# Redesigning a nanobody against a DUF1413 domain-containing protein

The surface this nanobody covered on its target, a DUF1413 domain-containing protein from Pseudomonadota, ran from a proline-rich N-terminal loop across a helix to a short strand and the residues just beyond it. All structures and binding outcomes here are computational estimates, and none was measured.

Target sequence: MHPPGKPPADFPGTQTQKTMLDEEDIKTRLLGLEPGEFHFPALYGEGWNRLYIGDKVKIGREFLNAVRKGKFPEVEDTGRKKGGGRVYLKRG

Starting nanobody: EVQVVESGGGLVQPGGSLRLSCAASGFTFSSSKGLMAWYRQAPGNQHERVAIITRDGKTIYPDSVKGRFTISRDNAKNTGYLQMNSLKSEDTAVYYCARYTRPNINEPGKDYWGQGTQVTVSS

Folding the sequences together gives this model.
Amino acid sequence: MHPPGKPPADFPGTQTQKTMLDEEDIKTRLLGLEPGEFHFPALYGEGWNRLYIGDKVKIGREFLNAVRKGKFPEVEDTGRKKGGGRVYLKRG
Amino acid sequence: EVQVVESGGGLVQPGGSLRLSCAASGFTFSSSKGLMAWYRQAPGNQHERVAIITRDGKTIYPDSVKGRFTISRDNAKNTGYLQMNSLKSEDTAVYYCARYTRPNINEPGKDYWGQGTQVTVSS
Repeated sequence: MHPPGKPPADFPGTQTQKTMLDEEDIKTRLLGLEPGEFHFPALYGEGWNRLYIGDKVKIGREFLNAVRKGKFPEVEDTGRKKGGGRVYLKRG
Repeated sequence: EVQVVESGGGLVQPGGSLRLSCAASGFTFSSSKGLMAWYRQAPGNQHERVAIITRDGKTIYPDSVKGRFTISRDNAKNTGYLQMNSLKSEDTAVYYCARYTRPNINEPGKDYWGQGTQVTVSS
């Protein structure tokens, strides 16, 4: 028995190519994230590895800008970088 | 492998009720520590998230369904539910369940989706 049909392409986690930040998807994923430090690719999820490099850069910058504008009030830009890139903090 | 399967959709009259189920299976899937959500989409419309239950049991609903829909889960059965009461024609849609694993700094969160189940509210 093969699996039934799949969600529409614009649903979170089903698209293979995105060119901009999906703020509603990010808000959902933040609800599942425990307080502590994170890199954006971990929050974005497995679809990150399927993005073209230019889209990674663009979407990553859009997330940084959204954090700085207060769109994600539970997230702090720590201003630090290490191994996996810029470090963000989800407040407890 | 992880599989997510929705069930419980069907045809119902306005004012009726349905309970959707979201069963997950797989030895690598941790049930109670992740986030679960229900989404819906009607033809020609954008998708809408209609319920979230967080790992600690907090529930969130948009105004369009608040007071009528209730998300819950049974961790022993690795199954989530959406109880839909006082159904209206505008609730007609395909309903999808999404199960999210818990991300950490070095391991991205994963999300698993079912195939969808049709809900039709019509006289």

Numbering is sequential along each chain, with no antibody scheme. Residues belong to the binder unless marked as the target's.

## Round 1: R55→H, N104→Y, I105→Y

In CDR2, R55 formed a salt bridge with target E34. In CDR3, N104 grazed target A42, and I105 rested on target F38 and H39. Against the starting design, these changes were predicted to leave binding about the same, so they were not kept.

H55 had no steady contact, Y104 still only grazed the target, and Y105 added a backbone hydrogen bond to target H39. Gains and losses may have cancelled.

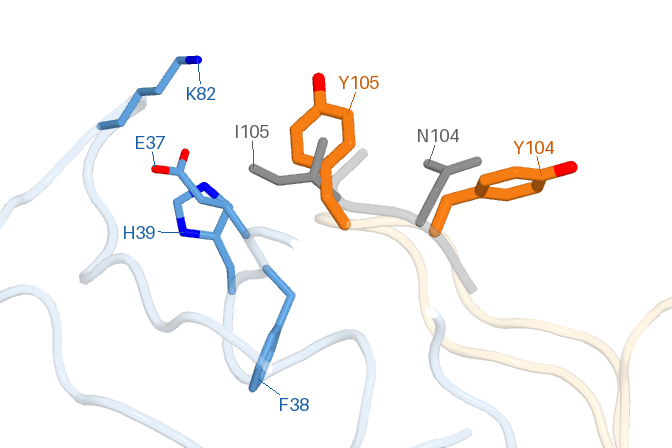
I105→Y and N104→Y near target E37, F38, H39 and K82, with old side chains gray, new ones orange and target residues blue. The close-ups each come from a single predicted structure, whose polar contacts are dashed; the discussion ignores those that don't recur across predictions.

## Round 2: I52→N, T54→V, D111→E

In CDR2, I52 lay against target L31 and T54 brushed it, while D111 in CDR3 paired with target R29. The model said the changes greatly weakened the interface.

No reliable pose remained to inspect. Placing polar asparagine against a leucine or lengthening the salt-bridging side chain could each have hurt.

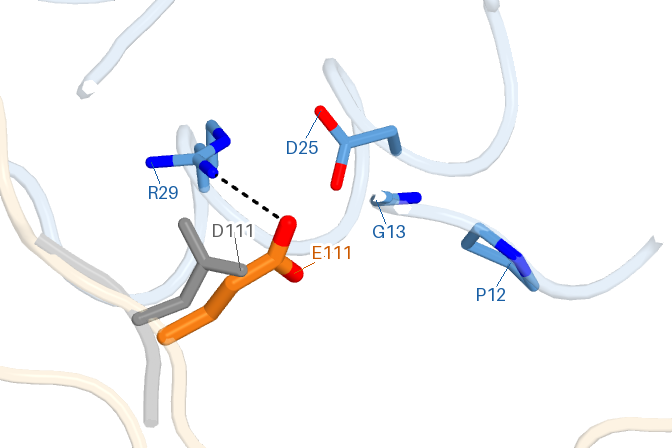
D111→E with target P12, G13, D25 and R29.

## Round 3: N106→S

N106 in CDR3 had no lasting contact with the target. The computed effect of serine was essentially nil, and the starting design stayed.

S106 settled against target H39, while I105 traded its packing on that histidine for a backbone hydrogen bond, apparently an even exchange.

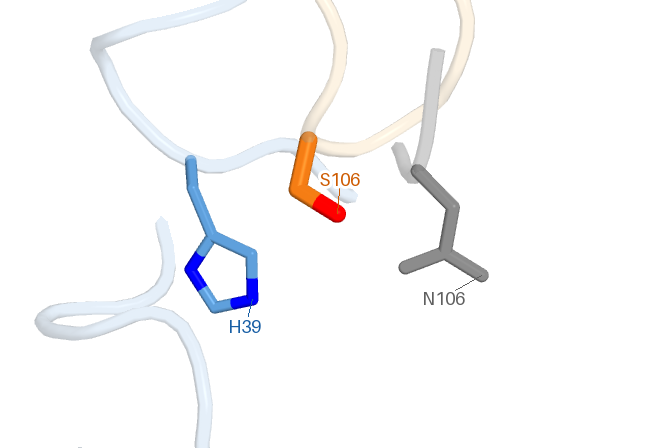
N106→S beside target H39.

## Round 4: R102→I, P103→I, I105→Q, N106→S

Along CDR3, R102 made a salt bridge with target E34, P103 touched target L33, I105 met target F38 and H39, and N106 had no steady partner. With these changes the modelled complex strengthened, and this became the best design so far.

I102 covered target G32 and L33, while I103 made no steady contact. Q105 hydrogen-bonded to the backbone of target E34, E37 and H39, and S106 bonded to target H39. Glutamine's amide can satisfy exposed backbone groups as isoleucine cannot, which plausibly helped, though no single change can take the credit.

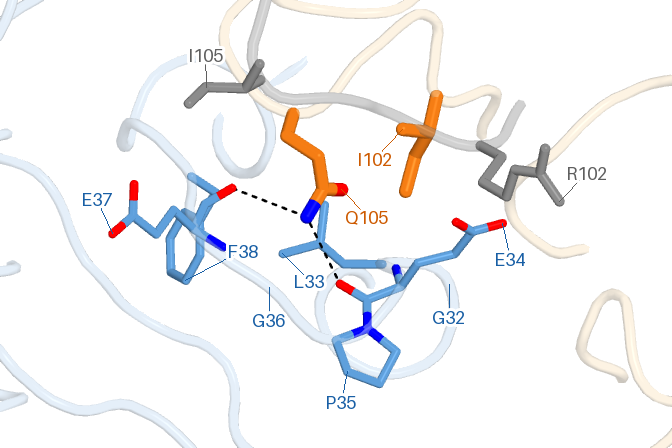
I105→Q and R102→I along target G32 through F38.

## Round 5: Y100→F

Y100 in CDR3 leaned on T28 and R29 of the target helix. Removing its hydroxyl was expected to raise affinity, and the change was carried forward.

F100 retained only the contact with target R29, so no new interaction explained the gain. Perhaps the hydroxyl had been partly buried without a good partner.

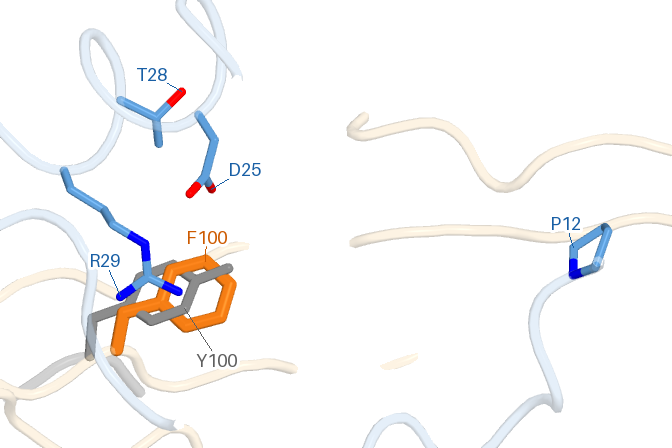
Y100→F among target P12, D25, T28 and R29.

## Round 6: S32→R, R55→Y, I60→V

S32 in CDR1 had no steady contact, R55 paired with target E34, and I60 in CDR2 sat on target L31. With these changes present, the binder's grip was predicted to hold about level, and they were set aside.

R32 found no partner, Y55 exchanged the salt bridge for packing on target G32, and the shorter V60 hardly reached target L31. As in round 1, the R55 salt bridge looked dispensable.

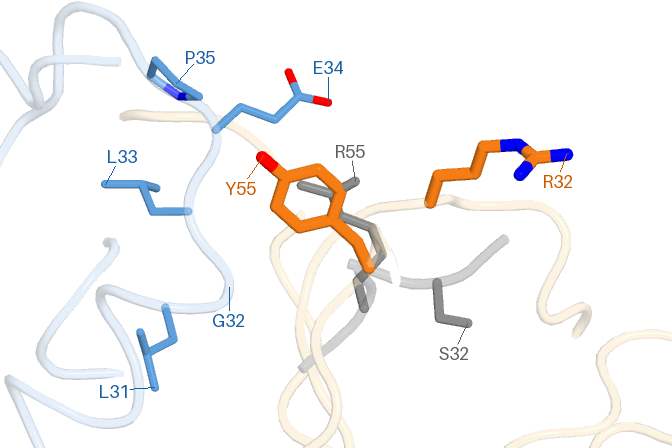
R55→Y and S32→R with target L31 through P35.

## Round 7: I102→L, K110→N, D111→S, Y112→E

In CDR3, I102 covered target G32 and L33, K110 skimmed target E46, and Y112 had no steady contact. D111 held target R29 by a salt bridge and target E46 by a backbone hydrogen bond. The result was predicted to be a far poorer binder than the best design so far.

S111 lost both links and bonded to the backbone of target G13, while L102 kept only target L33. N110 and E112 gained nothing. The missing charge pair was a reasonable suspect, though not isolated.

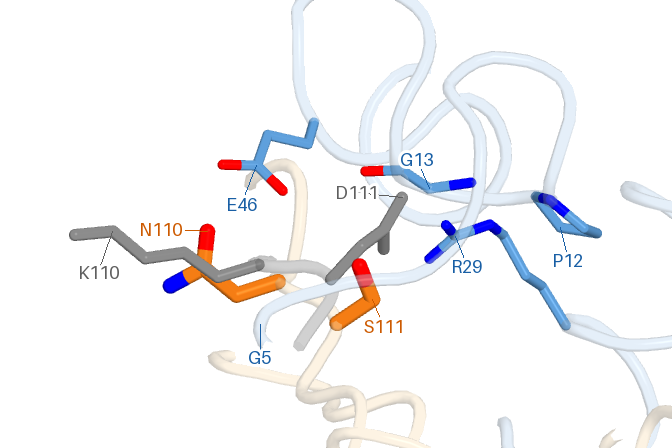
D111→S and K110→N near target G13, R29 and E46.

## Round 8: K58→R

K58 in CDR2 made no consistent contact. According to the model, arginine left the interface about as strong as before, so lysine stayed.

R58 came close to target K90, another positive charge, and picked up no bond that seemed likely to help.

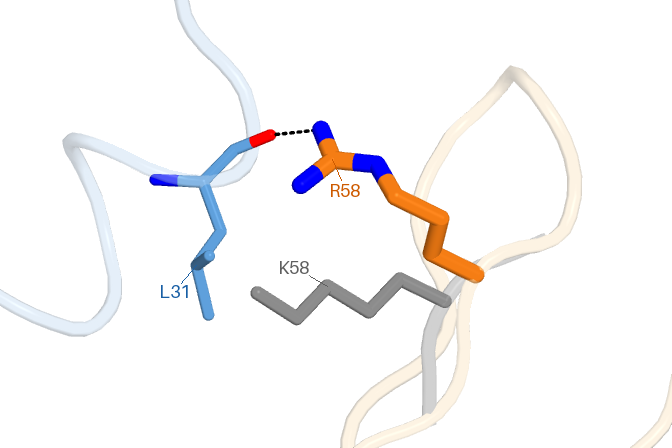
K58→R near target L31.

## Round 9: P108→I

P108 in CDR3 nestled against target P41, G45 and W48. The predicted effect of isoleucine was strongly unfavorable.

I108 touched the same residues, but Q105 lost its bond to the backbone of target E37, and S106 let go of target H39. Proline restricts the backbone, so it probably held the loop in a shape that positioned those neighbors.

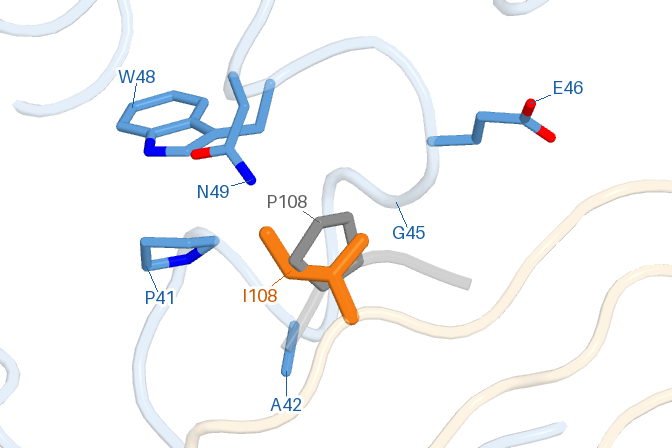
P108→I among target P41, G45 and W48.

## Round 10: I60→L, G109→L, K110→N

I60 contacted target L31. In CDR3, G109 shared a backbone hydrogen bond with target E46, which K110 only brushed. Owing to these changes, the computed complex weakened sharply.

L60 kept its contact, but L109 and N110 had no steady ones, and Q105 lost its bonds to target E34 and E37. Glycine may have allowed a turn that leucine could not adopt.

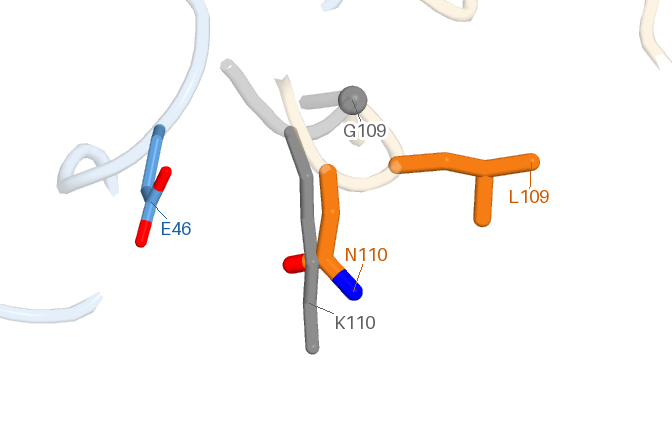
G109→L and K110→N beside target E46.

## Round 11: T54→V, I60→M, S106→Y, D111→Q

T54 and I60 both rested on target L31, S106 bonded to target H39, and D111 engaged target R29 and E46. This set was expected to lower affinity.

V54 stayed on target L31, but M60 scarcely reached it. Y106 lay on target F38 and H39 and bonded to target K82. Neutral Q111 gained contacts with target P12 and G13 but held target R29 by just a hydrogen bond. The additions apparently could not repay the lost salt bridge or looser packing.

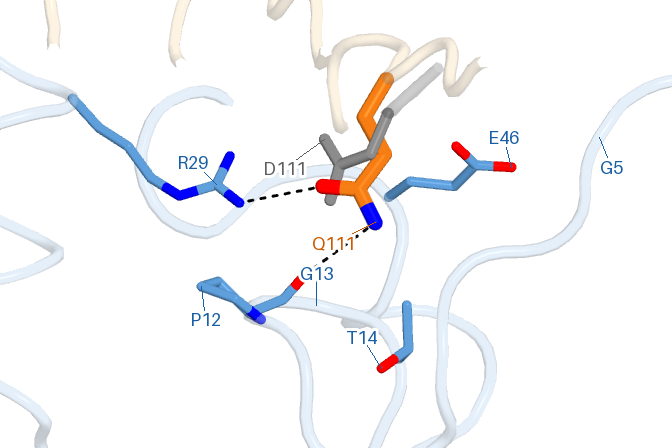
D111→Q with target P12, G13, R29 and E46.

## Round 12: L35→I, K58→R, D111→E

L35 in CDR1 spanned target T28, L31 and G32, K58 had no steady partner, and D111 paired with target R29. With these changes in place, the binder's hold was predicted to loosen.

I35 lost target G32, and R58 made no lasting contact. E111 preserved the salt bridge, so keeping that pair was not sufficient. Glutamate's extra length or isoleucine's different branching may have spoiled the fit.

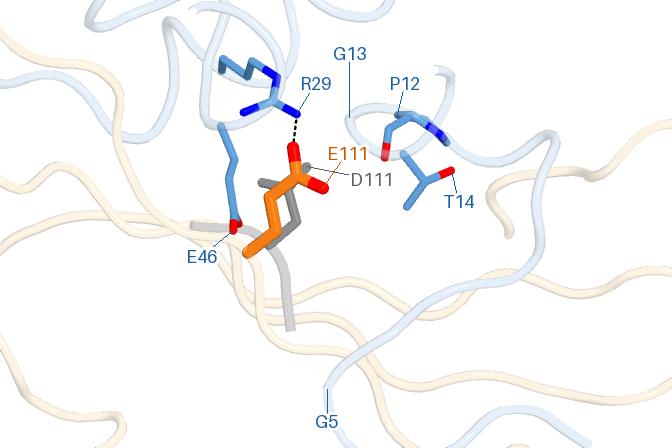
D111→E near target G5, G13, R29 and E46.

## Round 13: I52→R

In the best design so far, I52 only lightly touched target T28 and L31. Arginine was predicted to make a poorer binder.

R52 pressed against target L31, and the salt bridge from R55 to target E34 disappeared. Since losing that bridge had been tolerated before, a bulky charge beside a hydrophobic patch seemed the likelier problem.

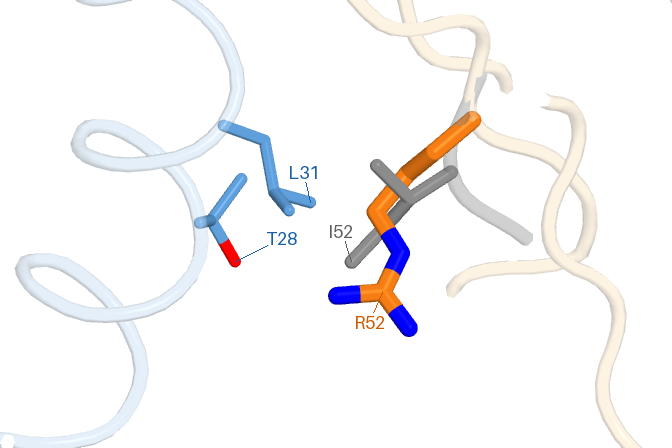
I52→R beside target T28 and L31.

## Round 14: I52→L, N104→D, S106→D

I52 skimmed target T28 and L31, N104 grazed target A42, and S106 bonded to target H39. The model indicated a weaker interface after these changes.

L52 made fuller contact, D104 still grazed the target, and D106 kept the hydrogen bond, while R55 again lost its salt bridge. These contacts explained little, although extra negative charge may have suited this acidic region poorly.

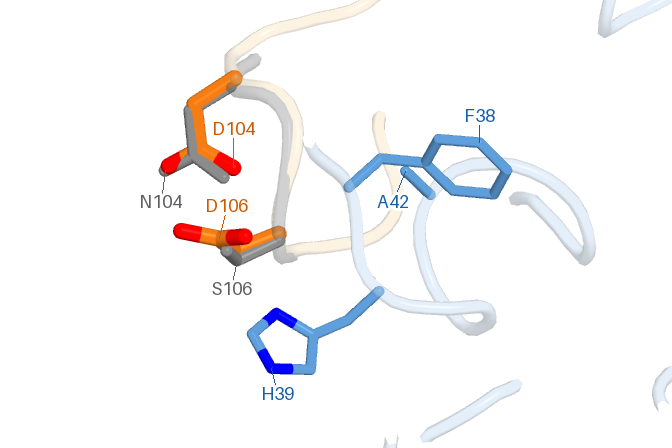
S106→D and N104→D with target F38, H39 and A42.

## Round 15: I60→G, F100→Q, N104→M, S106→N

I60 sat on target L31 and F100 on target R29, while N104 brushed target A42 and S106 bonded to target H39. The computed effect on binding was severely unfavorable.

No trustworthy pose emerged. Stripping two hydrophobic side chains from the target helix was a plausible cause, but the changes could not be separated.

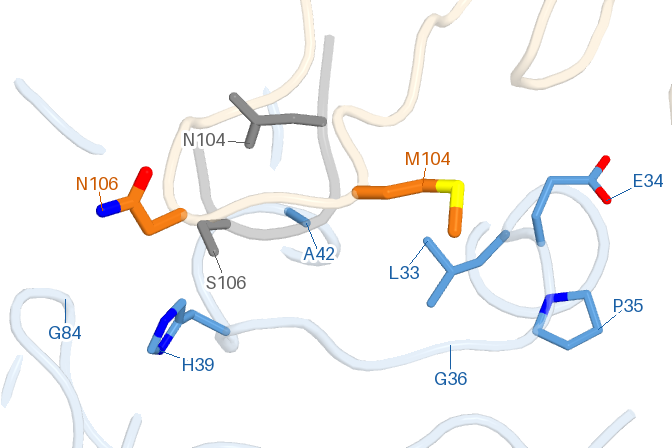
S106→N and N104→M near target L33 through G36, H39 and A42.

## Round 16: R55→Y, K58→R, T101→V

R55 paired with target E34, while K58 and the CDR3 residue T101 had no steady contacts. Owing to these changes, the predicted complex strengthened, and all three were carried forward.

Y55 lay across target G32 and E34, and R58 hydrogen-bonded to the backbone of target L31 despite nearby target K90. V101 made no steady contact. Neither Y55 in round 6 nor R58 in round 8 had brought a gain, so they may have cooperated, or V101 may have helped indirectly by shaping CDR3.

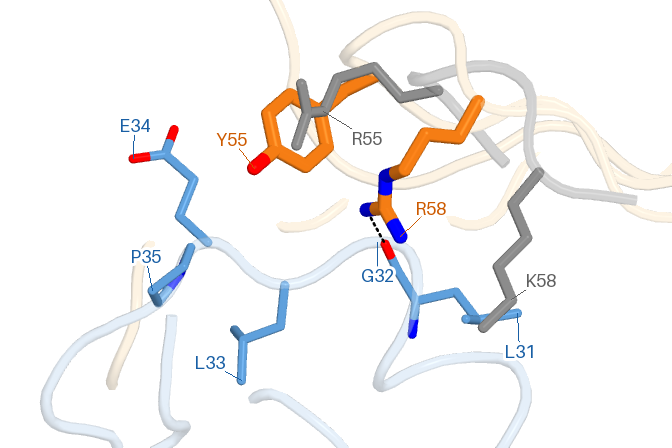
R55→Y and K58→R along target L31 through P35.

## Round 17: K33→N, R58→V, P108→Y, D111→Q

K33 in CDR1 formed a salt bridge with target E34, and R58 bonded to target L31. P108 rested on target P41 and W48, and D111 engaged target R29 and E46. With these replacements, the binder's hold was expected to loosen greatly.

N33 and V58 lost contact, Q111 touched only target G13, and Y108 moved to target R29, A42 and L43. Q105 and S106 also lost hydrogen bonds, echoing round 9. Two missing salt bridges and a displaced loop probably contributed.

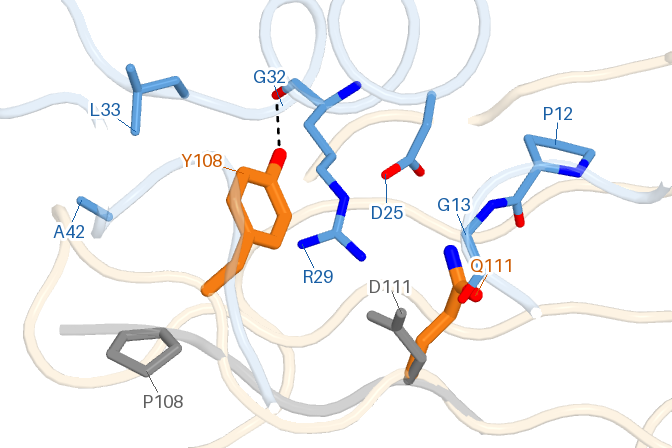
P108→Y and D111→Q near target G13, R29 and A42, with the old binder laid onto the new pose.

## The final design

The best design overall came from round 16 and was predicted to bind far better than the start, with a confidently modelled interface. It carried R55→Y, K58→R, Y100→F, T101→V, R102→I, P103→I, I105→Q and N106→S.

Final sequence: EVQVVESGGGLVQPGGSLRLSCAASGFTFSSSKGLMAWYRQAPGNQHERVAIITYDGRTIYPDSVKGRFTISRDNAKNTGYLQMNSLKSEDTAVYYCARFVIINQSEPGKDYWGQGTQVTVSS

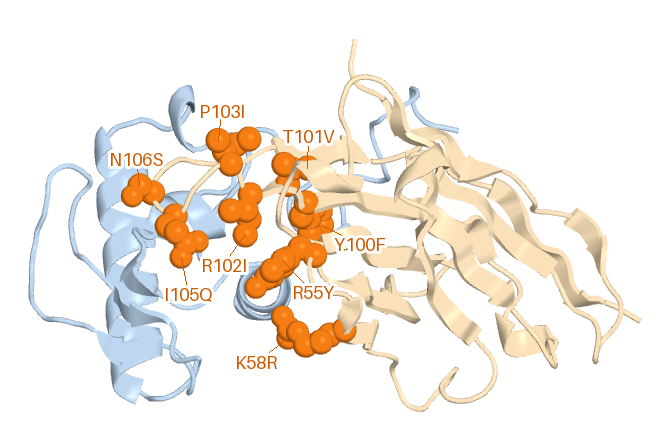
The whole final complex, with the target pale blue, the binder pale orange and side chains that differ from the start as orange spheres.

## What this target wants from a binder

The predictions favored hydrophobic cover along the target helix: L35, I52 and I60 around target L31, F100 on target R29, and I102 over target G32 and L33. Nearby, they favored aromatic Y55 and hydrogen-bonding R58, introduced together with V101, while K33 paired with target E34. The framework aromatics Y39, Y96 and W113 met the target's loop around F11 but were never varied.

Along the target strand, the preferred design used neutral hydrogen bonders, Q105 and S106, apparently positioned by P108 and perhaps G109. Aspartate at 111 was favored opposite target R29. Every design replacing it fared worse, although always with other changes present.

The predictions argued most directly against arginine at 52 and isoleucine at 108, and more tentatively against bulk at 109, acids at 104 and 106, or stripping hydrophobic side chains from the helix contact. They favored preserving the CDR3 hydrogen bonds, which could break even when the changed residue kept all its own contacts.